# Mutating an antibody Fv against a Bacteroidota Kazal-like domain

The starting design is an antibody Fv that grips a loop of the target, a Kazal-like domain-containing protein from Bacteroidota, and reaches onto a neighbouring helix and strands. All structures and effects on binding here are a prediction model's estimates, not measurements.

Target sequence: MKHIIHPLLLLFLINFGCVKNTEVEETCIDERLIDETMACYMIYAPVCGCNNVTYSNDCIANISGVLNYTEGACEETN

Starting design: VH: EVQLVESGGGLVQPGGSLRLSCAASGFTLSDYLMSWVRQAPGKGLEWVSLISIYLGFAYYADSVKGRFTISRDNSKNTLYLQMNSLRAEDTAVYYCARLEAKDVPQGFGVWGQGTLVTVSS VL: DIQMTQSPSSLSASVGDRVTITCQASQDIGDNLNWYQQKPGKAPKLLIYDATSLQTGVPSRFSGSGSGTDFTFTISSLQPEDIATYYCQQMYIIPLTFGQGTKVEIK

Here is the predicted structure of the unmutated complex.
Amino acid sequence: MKHIIHPLLLLFLINFGCVKNTEVEETCIDERLIDETMACYMIYAPVCGCNNVTYSNDCIANISGVLNYTEGACEETN
Amino acid sequence: EVQLVESGGGLVQPGGSLRLSCAASGFTLSDYLMSWVRQAPGKGLEWVSLISIYLGFAYYADSVKGRFTISRDNSKNTLYLQMNSLRAEDTAVYYCARLEAKDVPQGFGVWGQGTLVTVSS
Amino acid sequence: DIQMTQSPSSLSASVGDRVTITCQASQDIGDNLNWYQQKPGKAPKLLIYDATSLQTGVPSRFSGSGSGTDFTFTISSLQPEDIATYYCQQMYIIPLTFGQGTKVEIK
Repeated sequence: MKHIIHPLLLLFLINFGCVKNTEVEETCIDERLIDETMACYMIYAPVCGCNNVTYSNDCIANISGVLNYTEGACEETN
Repeated sequence: EVQLVESGGGLVQPGGSLRLSCAASGFTLSDYLMSWVRQAPGKGLEWVSLISIYLGFAYYADSVKGRFTISRDNSKNTLYLQMNSLRAEDTAVYYCARLEAKDVPQGFGVWGQGTLVTVSS
Repeated sequence: DIQMTQSPSSLSASVGDRVTITCQASQDIGDNLNWYQQKPGKAPKLLIYDATSLQTGVPSRFSGSGSGTDFTFTISSLQPEDIATYYCQQMYIIPLTFGQGTKVEIK
């Protein structure tokens, strides 16, 4: 089941009256994209996943199912 | 049949610009981690830049950071190095190289023949 | 940045000799070390990856050993076609770095 209506489209319908910023708080990890059989290069060139987890490089983030990530390690928050 | 061919080298004055191209054949360039490596005449190998596979993040040696830009055009299966604000110490043969990341070990296993860049008054 | 130091800078040996080149990393890089051969006027060629693994098509007289910071490259019986400069290279962390090279010549 896809529980989207993309709010805007569902048609739009109902979701317009309740457009909440539940926007893309879609899960950061898509378990269907996890590929533990793929070998990745081991170079440390960190990226920060949308889950605020630092992955050692883009290949590792990608085979871990991370949908969005940016260059650089995640910043420490305290 | 896997091949990389660099082009675009030549003579340029200090402060000038040059764009190098690396045409890939026999494989899809965007499936691999791609890099530029240079070698000044009579000197050793120096890593210059690398572009990552998935989102194309670019990484640079400190000696070229801010002056060089690595990019790729997937529709042309071609890697580029835009070199600005060139200096005499940028004189080198420039190689493009492919990391063997899939079924192949972690090393640069495919290299082009190199293209010479000479920065001289 | 990880500095890679090779020794010696050059050497001369006879055909059939065992040749040994060392490479030292300025910090622990595990097994993330490669060895390349470069003949004059040619692009580098990958011989050894991950410190000890022989690239496909590379003769078995070439080998690598070591882990961490100290690595060794060996040619068990030097051949005339092995005249080249050899480079180690860490593939552990950006920026990637090469050793300064070791030139191997035949006496």

Numbering is sequential along each chain. Binder residues are labelled VH or VL, and unlabelled residues belong to the target.

On the loop, VH L33, VH I53, VH L99 and VH Q106 surround Y41, while CDR-L3 covers I43 and forms backbone hydrogen bonds with Y44. CDR-H2 meets helix residues D58, C59 and N62 and strand residues V47, Y69, T70 and E71. Each round mutates the template, the best design so far, and is compared with it.

## Round 1: VH L33->I + VL N32->Y + VL I93->M

VH L33 lies against Y41, VL N32 grazes M42, and VL I93 rests on Y44. Predicted binding is essentially unchanged, and the template stays. VH I33 and VL M93 keep the same partners and VL Y32 settles on M42, but VL L96 loses I43, which may offset any gain.

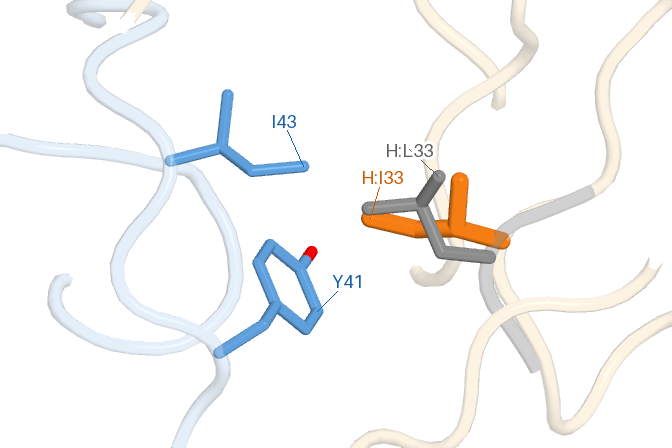
VH L33->I near Y41 and I43, with the old side chain gray, the new one orange and target residues blue. Each close-up shows one of several predicted models, with close polar atoms joined by dashes; some don't hold up in repeat predictions, and the text doesn't count them.

## Round 2: VH Q106->N + VL I93->K

In CDR-H3, VH Q106 contacts Y41 and M42 and hydrogen-bonds to the M42 backbone; VL I93 contacts Y44. The variant is predicted to bind about as well and is not kept. The shorter VH N106 loses the hydrogen bond, suggesting that it is dispensable, while VL K93 still lies on Y44 and VL I94 gains A45.

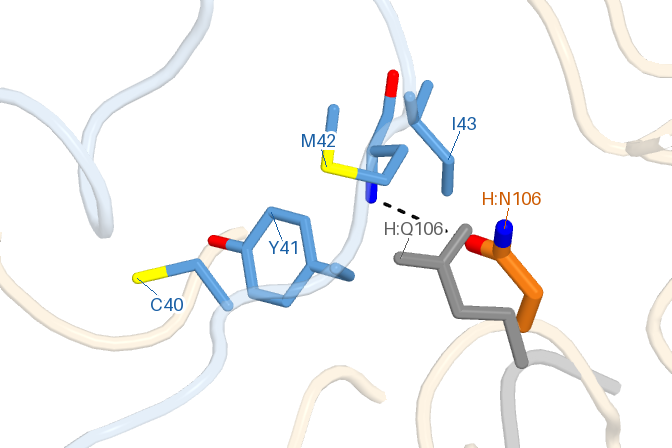
VH Q106->N beside C40, Y41, M42 and I43.

## Round 3: VH L55->N + VL N32->Y

VH L55 leans on Y69, and VL N32 only brushes M42. The pair gives a better predicted binder, which becomes the template. VH N55 lightly touches N62 and Y69, and VL Y32 covers M42. CDR-H2 also rearranges: VH I53 and VH Y54 give up backbone hydrogen bonds to D58, while VH Y59 bonds to the backbones of A45 and D58 and VH F57 gains D58. This new fit may explain the gain, though neither mutation is isolated.

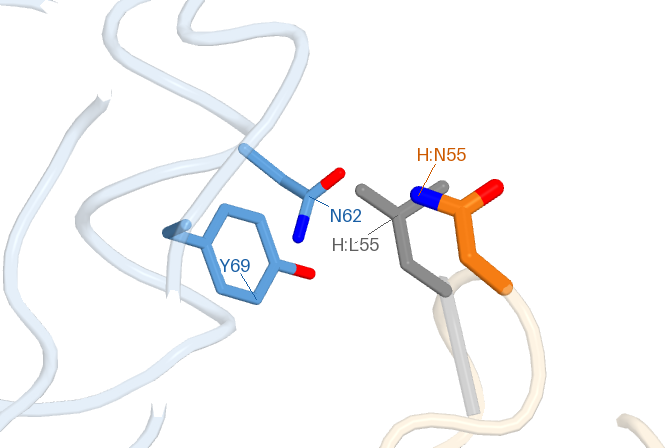
VH L55->N near N62 and Y69, with the old binder overlaid on the new pose.

## Round 4: VH Y54->L

VH Y54 sits against the helix at C59 and N62. With leucine the modelled interaction gets stronger, and the mutation is carried forward. VH L54 keeps both partners and adds M38, so a compact, branched hydrophobe probably fits between loop and helix better than the ring does.

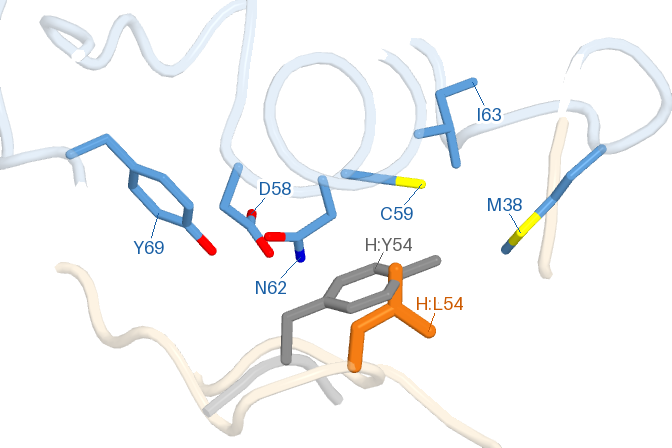
VH Y54->L among M38, D58, C59, N62, I63 and Y69.

## Round 5: VH V104->P + VL Y92->D + VL I93->M

VH V104 has no lasting target contact, VL Y92 bonds to Y44 backbone to backbone, and VL I93 touches Y44. Together the mutations are predicted to improve binding and enter the template. Both VL positions keep their interactions, and although VH P104 makes no stable contact here, its neighbour VH D103 gains M42. Proline may stiffen CDR-H3 usefully, but credit cannot be assigned.

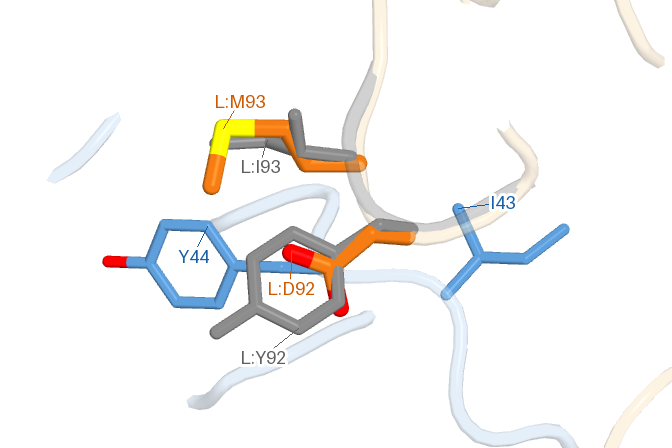
VL Y92->D + VL I93->M beside I43 and Y44.

## Round 6: VH S52->L

The hydroxyl of VH S52 hydrogen-bonds to D58. Leucine is predicted to impair binding severely and is discarded. VH L52 presses on D58 without bonding to it, VH N55 loses a hydrogen bond to N62, and VH L54 shifts from M38 toward D58. A bulky nonpolar group likely both deprives the carboxylate of a partner and displaces CDR-H2.

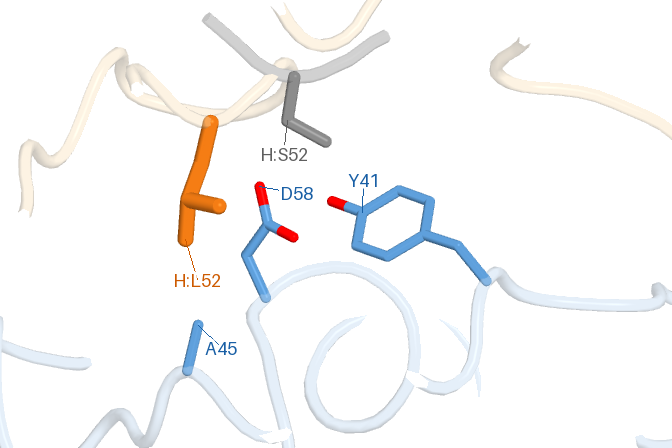
VH S52->L with Y41, A45 and D58.

## Round 7: VH L50->F + VH I53->V + VH Q106->S

In this template, VH L50 and VH Q106 make no persistent contact, and VH I53 just reaches M38. The triple mutant is predicted to bind better and takes over as the template. VH F50 spans Y41 and I43, VH V53 stays peripheral, and VH S106 remains free; VH P105 also gains Y41. The larger ring plausibly fills space that leucine left open, although the other mutations may contribute.

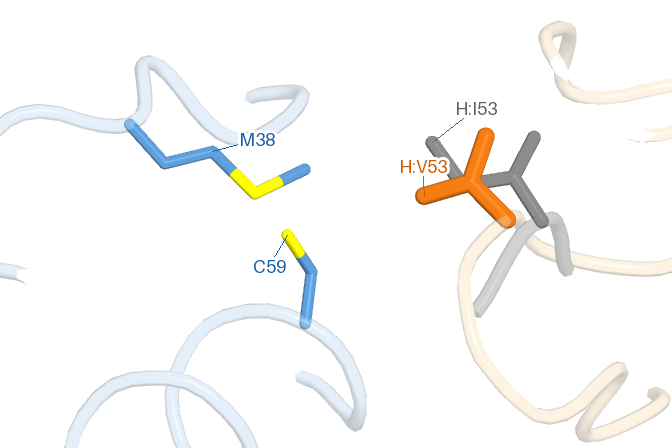
VH I53->V near M38 and C59.

## Round 8: VH F50->L + VH N55->I + VL I94->L

VH F50 contacts Y41 and I43, VH N55 hydrogen-bonds to N62, and VL I94 touches A45 and bonds to the Y44 backbone. The modelled interaction gets weaker, so the template stands. VL L94 preserves its contacts and adds I43, but VH L50 falls short of the target and VH I55 cannot replace the amide's hydrogen bond. Either loss could account for the decline.

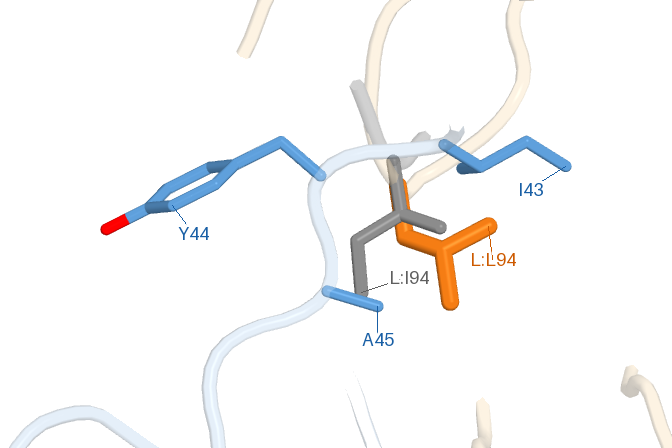
VL I94->L next to I43, Y44 and A45.

## Round 9: VL D92->W

VL D92 holds Y44 through a backbone hydrogen bond. Tryptophan makes no appreciable difference to predicted binding and is not adopted. The bond persists, as it does with tyrosine, so the side chain seems to matter little.

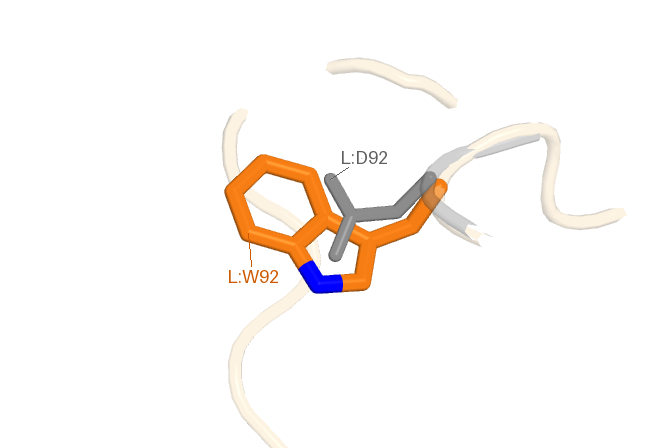
VL D92->W, with no target residue close enough to be drawn.

## Round 10: VH L54->E + VH F57->L

VH L54 contacts M38 and N62, while VH F57 stretches across V47, D58, Y69 and E71. This variant is a far poorer predicted binder and is dropped. VH E54 disengages, and VH L57 loses V47 despite gaining a backbone hydrogen bond to D58. Bonds from VH N55 to N62 and from VH Y59 to the D58 backbone also vanish. Placing a charge near M38 and acidic D58 and removing the ring are both plausible costs.

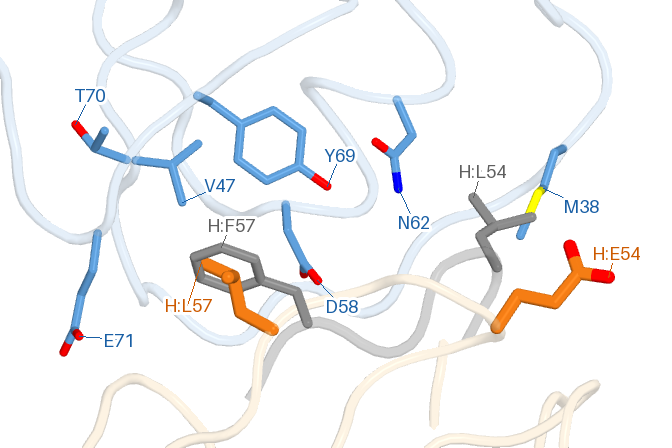
VH F57->L + VH L54->E amid M38, V47, D58, N62, Y69, T70 and E71.

## Round 11: VH V53->F + VL L96->F

VH V53 skims M38, D58 and C59, and VL L96 rests on I43. The pair is predicted to bind worse, leaving the template in place. VH F53 reaches M38 and Y41 and VL F96 keeps I43, but VH F50 loses both its partners and VL Y32 loses M42. The added rings may crowd the target loop out of position.

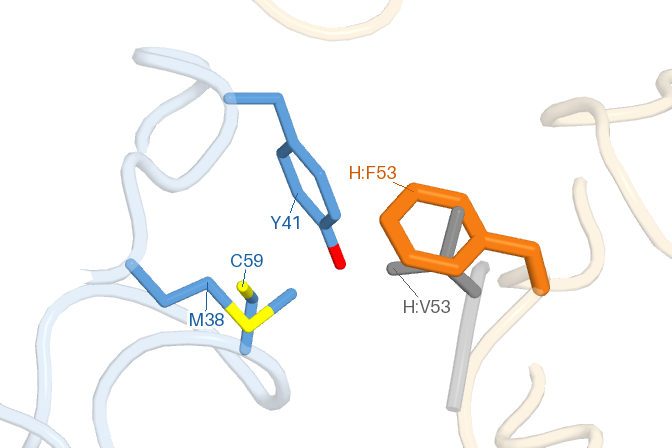
VH V53->F near M38, Y41 and C59.

## Round 12: VL Y32->P

In CDR-L1, VL Y32 lies over M42. Predicted binding stays about level, and tyrosine is retained. VL P32 makes no lasting contact, but VH P105 moves from Y41 to M42, perhaps compensating.

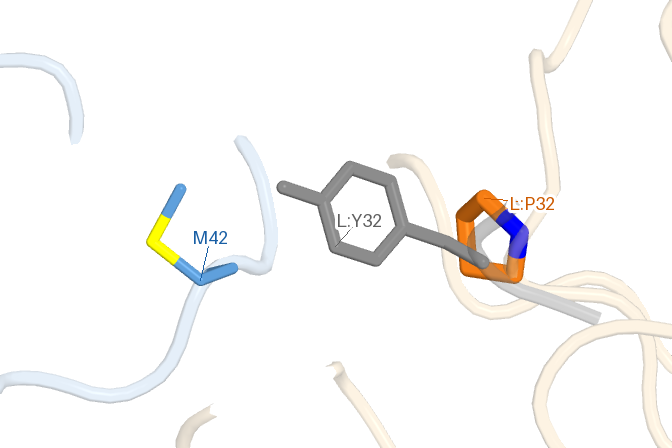
VL Y32->P beside M42.

## Round 13: VH L54->I + VH F57->H + VH Y59->R

VH L54 touches M38 and N62, and VH F57 covers V47, D58, Y69 and E71. VH Y59 contacts A45, V47, D58 and E71, hydrogen-bonding to D58 and to the A45 and D58 backbones. The combination is predicted to impair binding and is set aside. VH I54 keeps its partners, and VH H57 loses E71. VH R59 forms a salt bridge with E71 and bonds to the A45 and P46 backbones, but abandons V47 and D58, apparently an unfavorable trade.

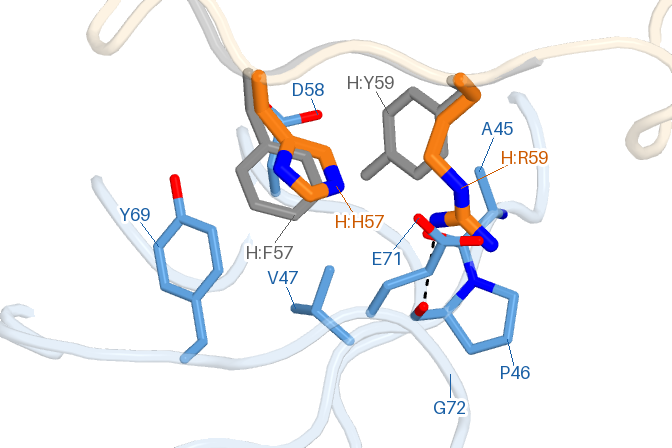
VH Y59->R + VH F57->H with A45, P46, V47, D58, Y69, E71 and G72.

## Round 14: VH L33->V

In CDR-H1, VH L33 borders Y41. The valine variant is a comparable predicted binder and does not replace the template. VH V33 still meets Y41, and VH V53 gains C59. With round 1, this suggests that several aliphatic shapes serve here.

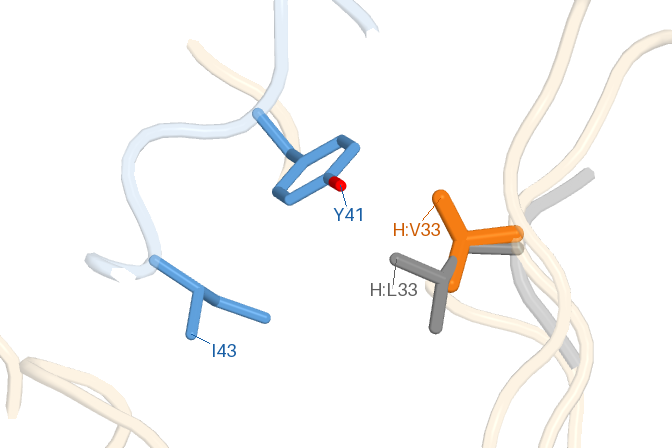
VH L33->V near Y41 and I43.

## Round 15: VH Y59->R + VL L96->Q

VH Y59 links A45, V47, D58 and E71, and VL L96 contacts I43. The modelled interaction gets much weaker, and neither mutation is kept. VH R59 again pairs with E71 while losing V47 and D58. VL Q96 still touches I43, but VH F50 loses Y41 and I43. A polar amide against this hydrophobic patch may compound the loss of the tyrosine.

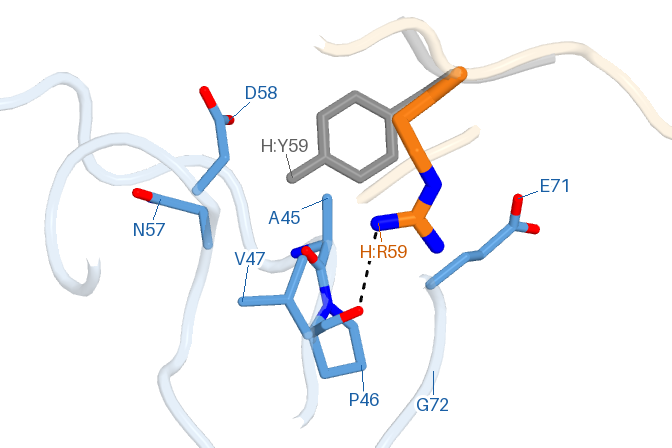
VH Y59->R among A45, P46, V47, N57, D58, E71 and G72.

## Round 16: VH F57->L + VL D92->N

VH F57 contacts V47, D58, Y69 and E71, and VL D92 bonds to the Y44 backbone. The variant is predicted to bind far worse, so the template holds. VL N92 keeps its bond, whereas VH L57 retains only Y69 and VH L54 loses M38 and N62. Since VL position 92 tolerates tryptophan in round 9, losing the phenyl ring is the likelier cause.

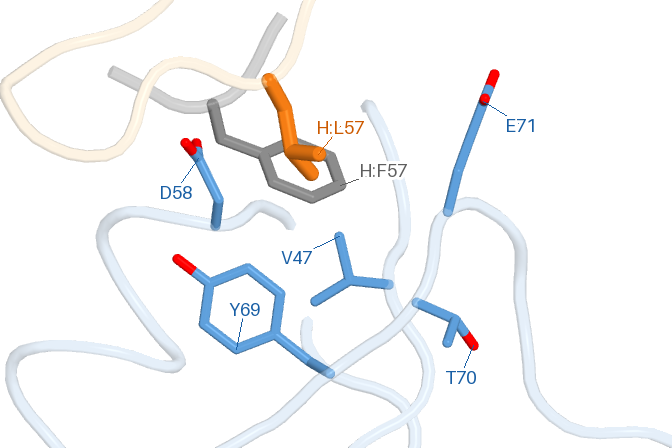
VH F57->L facing V47, D58, Y69, T70 and E71.

## Round 17: VH Y59->M + VL Y32->L

VH Y59 combines ring contacts with hydrogen bonds to A45 and D58, and VL Y32 covers M42. The result is a much poorer predicted binder and is not carried forward. VL L32 keeps M42, but VH M59 touches only A45 and E71 and makes no hydrogen bonds. Given that even proline is tolerated at VL position 32, the damage probably comes from replacing VH Y59.

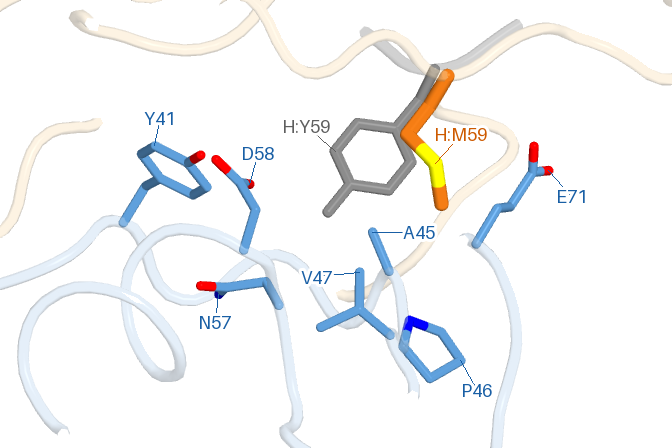
VH Y59->M with Y41, A45, P46, V47, N57, D58 and E71.

## The final design and what the target wants

The best design is the template from round 7. It carries VH L50->F + VH I53->V + VH Y54->L + VH L55->N + VH V104->P + VH Q106->S, together with VL N32->Y + VL Y92->D + VL I93->M. It is predicted to bind far better than the start, with a confidently modelled interface that also places VH P104 on M42 and framework residue VH K65 in a salt bridge with E71.

Final design: VH: EVQLVESGGGLVQPGGSLRLSCAASGFTLSDYLMSWVRQAPGKGLEWVSFISVLNGFAYYADSVKGRFTISRDNSKNTLYLQMNSLRAEDTAVYYCARLEAKDPPSGFGVWGQGTLVTVSS VL: DIQMTQSPSSLSASVGDRVTITCQASQDIGDYLNWYQQKPGKAPKLLIYDATSLQTGVPSRFSGSGSGTDFTFTISSLQPEDIATYYCQQMDMIPLTFGQGTKVEIK

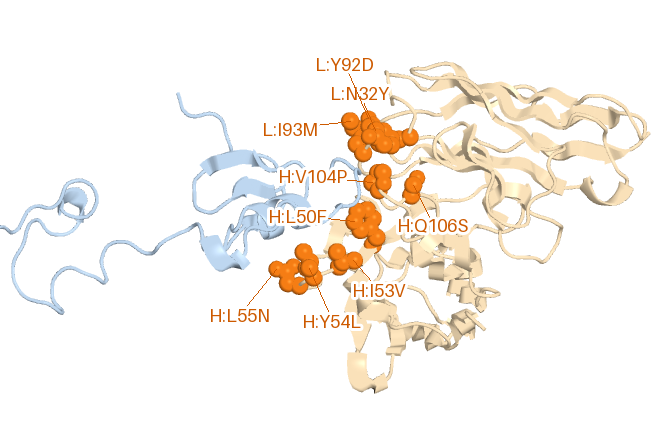
The final complex, with the target pale blue, the binder pale orange and side chains that differ from the start as orange spheres.

The predictions favor an interface centred on CDR-H2. D58 calls for a small hydrogen-bonding side chain at VH 52 and tyrosine at VH 59, which also engages A45, V47 and E71. The strand surface around V47 and Y69 suits phenylalanine at VH 57. M38 and N62 suit a compact hydrophobe at VH 54, with asparagine at VH 55 bonding to N62. On the loop, Y41 and I43 favor phenylalanine at VH 50 flanked by aliphatic residues at VH 33 and VL 96, while VL 92 and VL 94 hold Y44 through their backbones. VL 32, VL 92, VL 93 and VH 106 appear permissive.

The clearest thing to avoid is a bulky hydrophobe at VH 52. On evidence from combined mutations, the predictions also disfavor replacing VH F57 or VH Y59, even to gain a salt bridge, putting an acid at VH 54, adding rings at VH 53 and VL 96, and making VL 96 polar.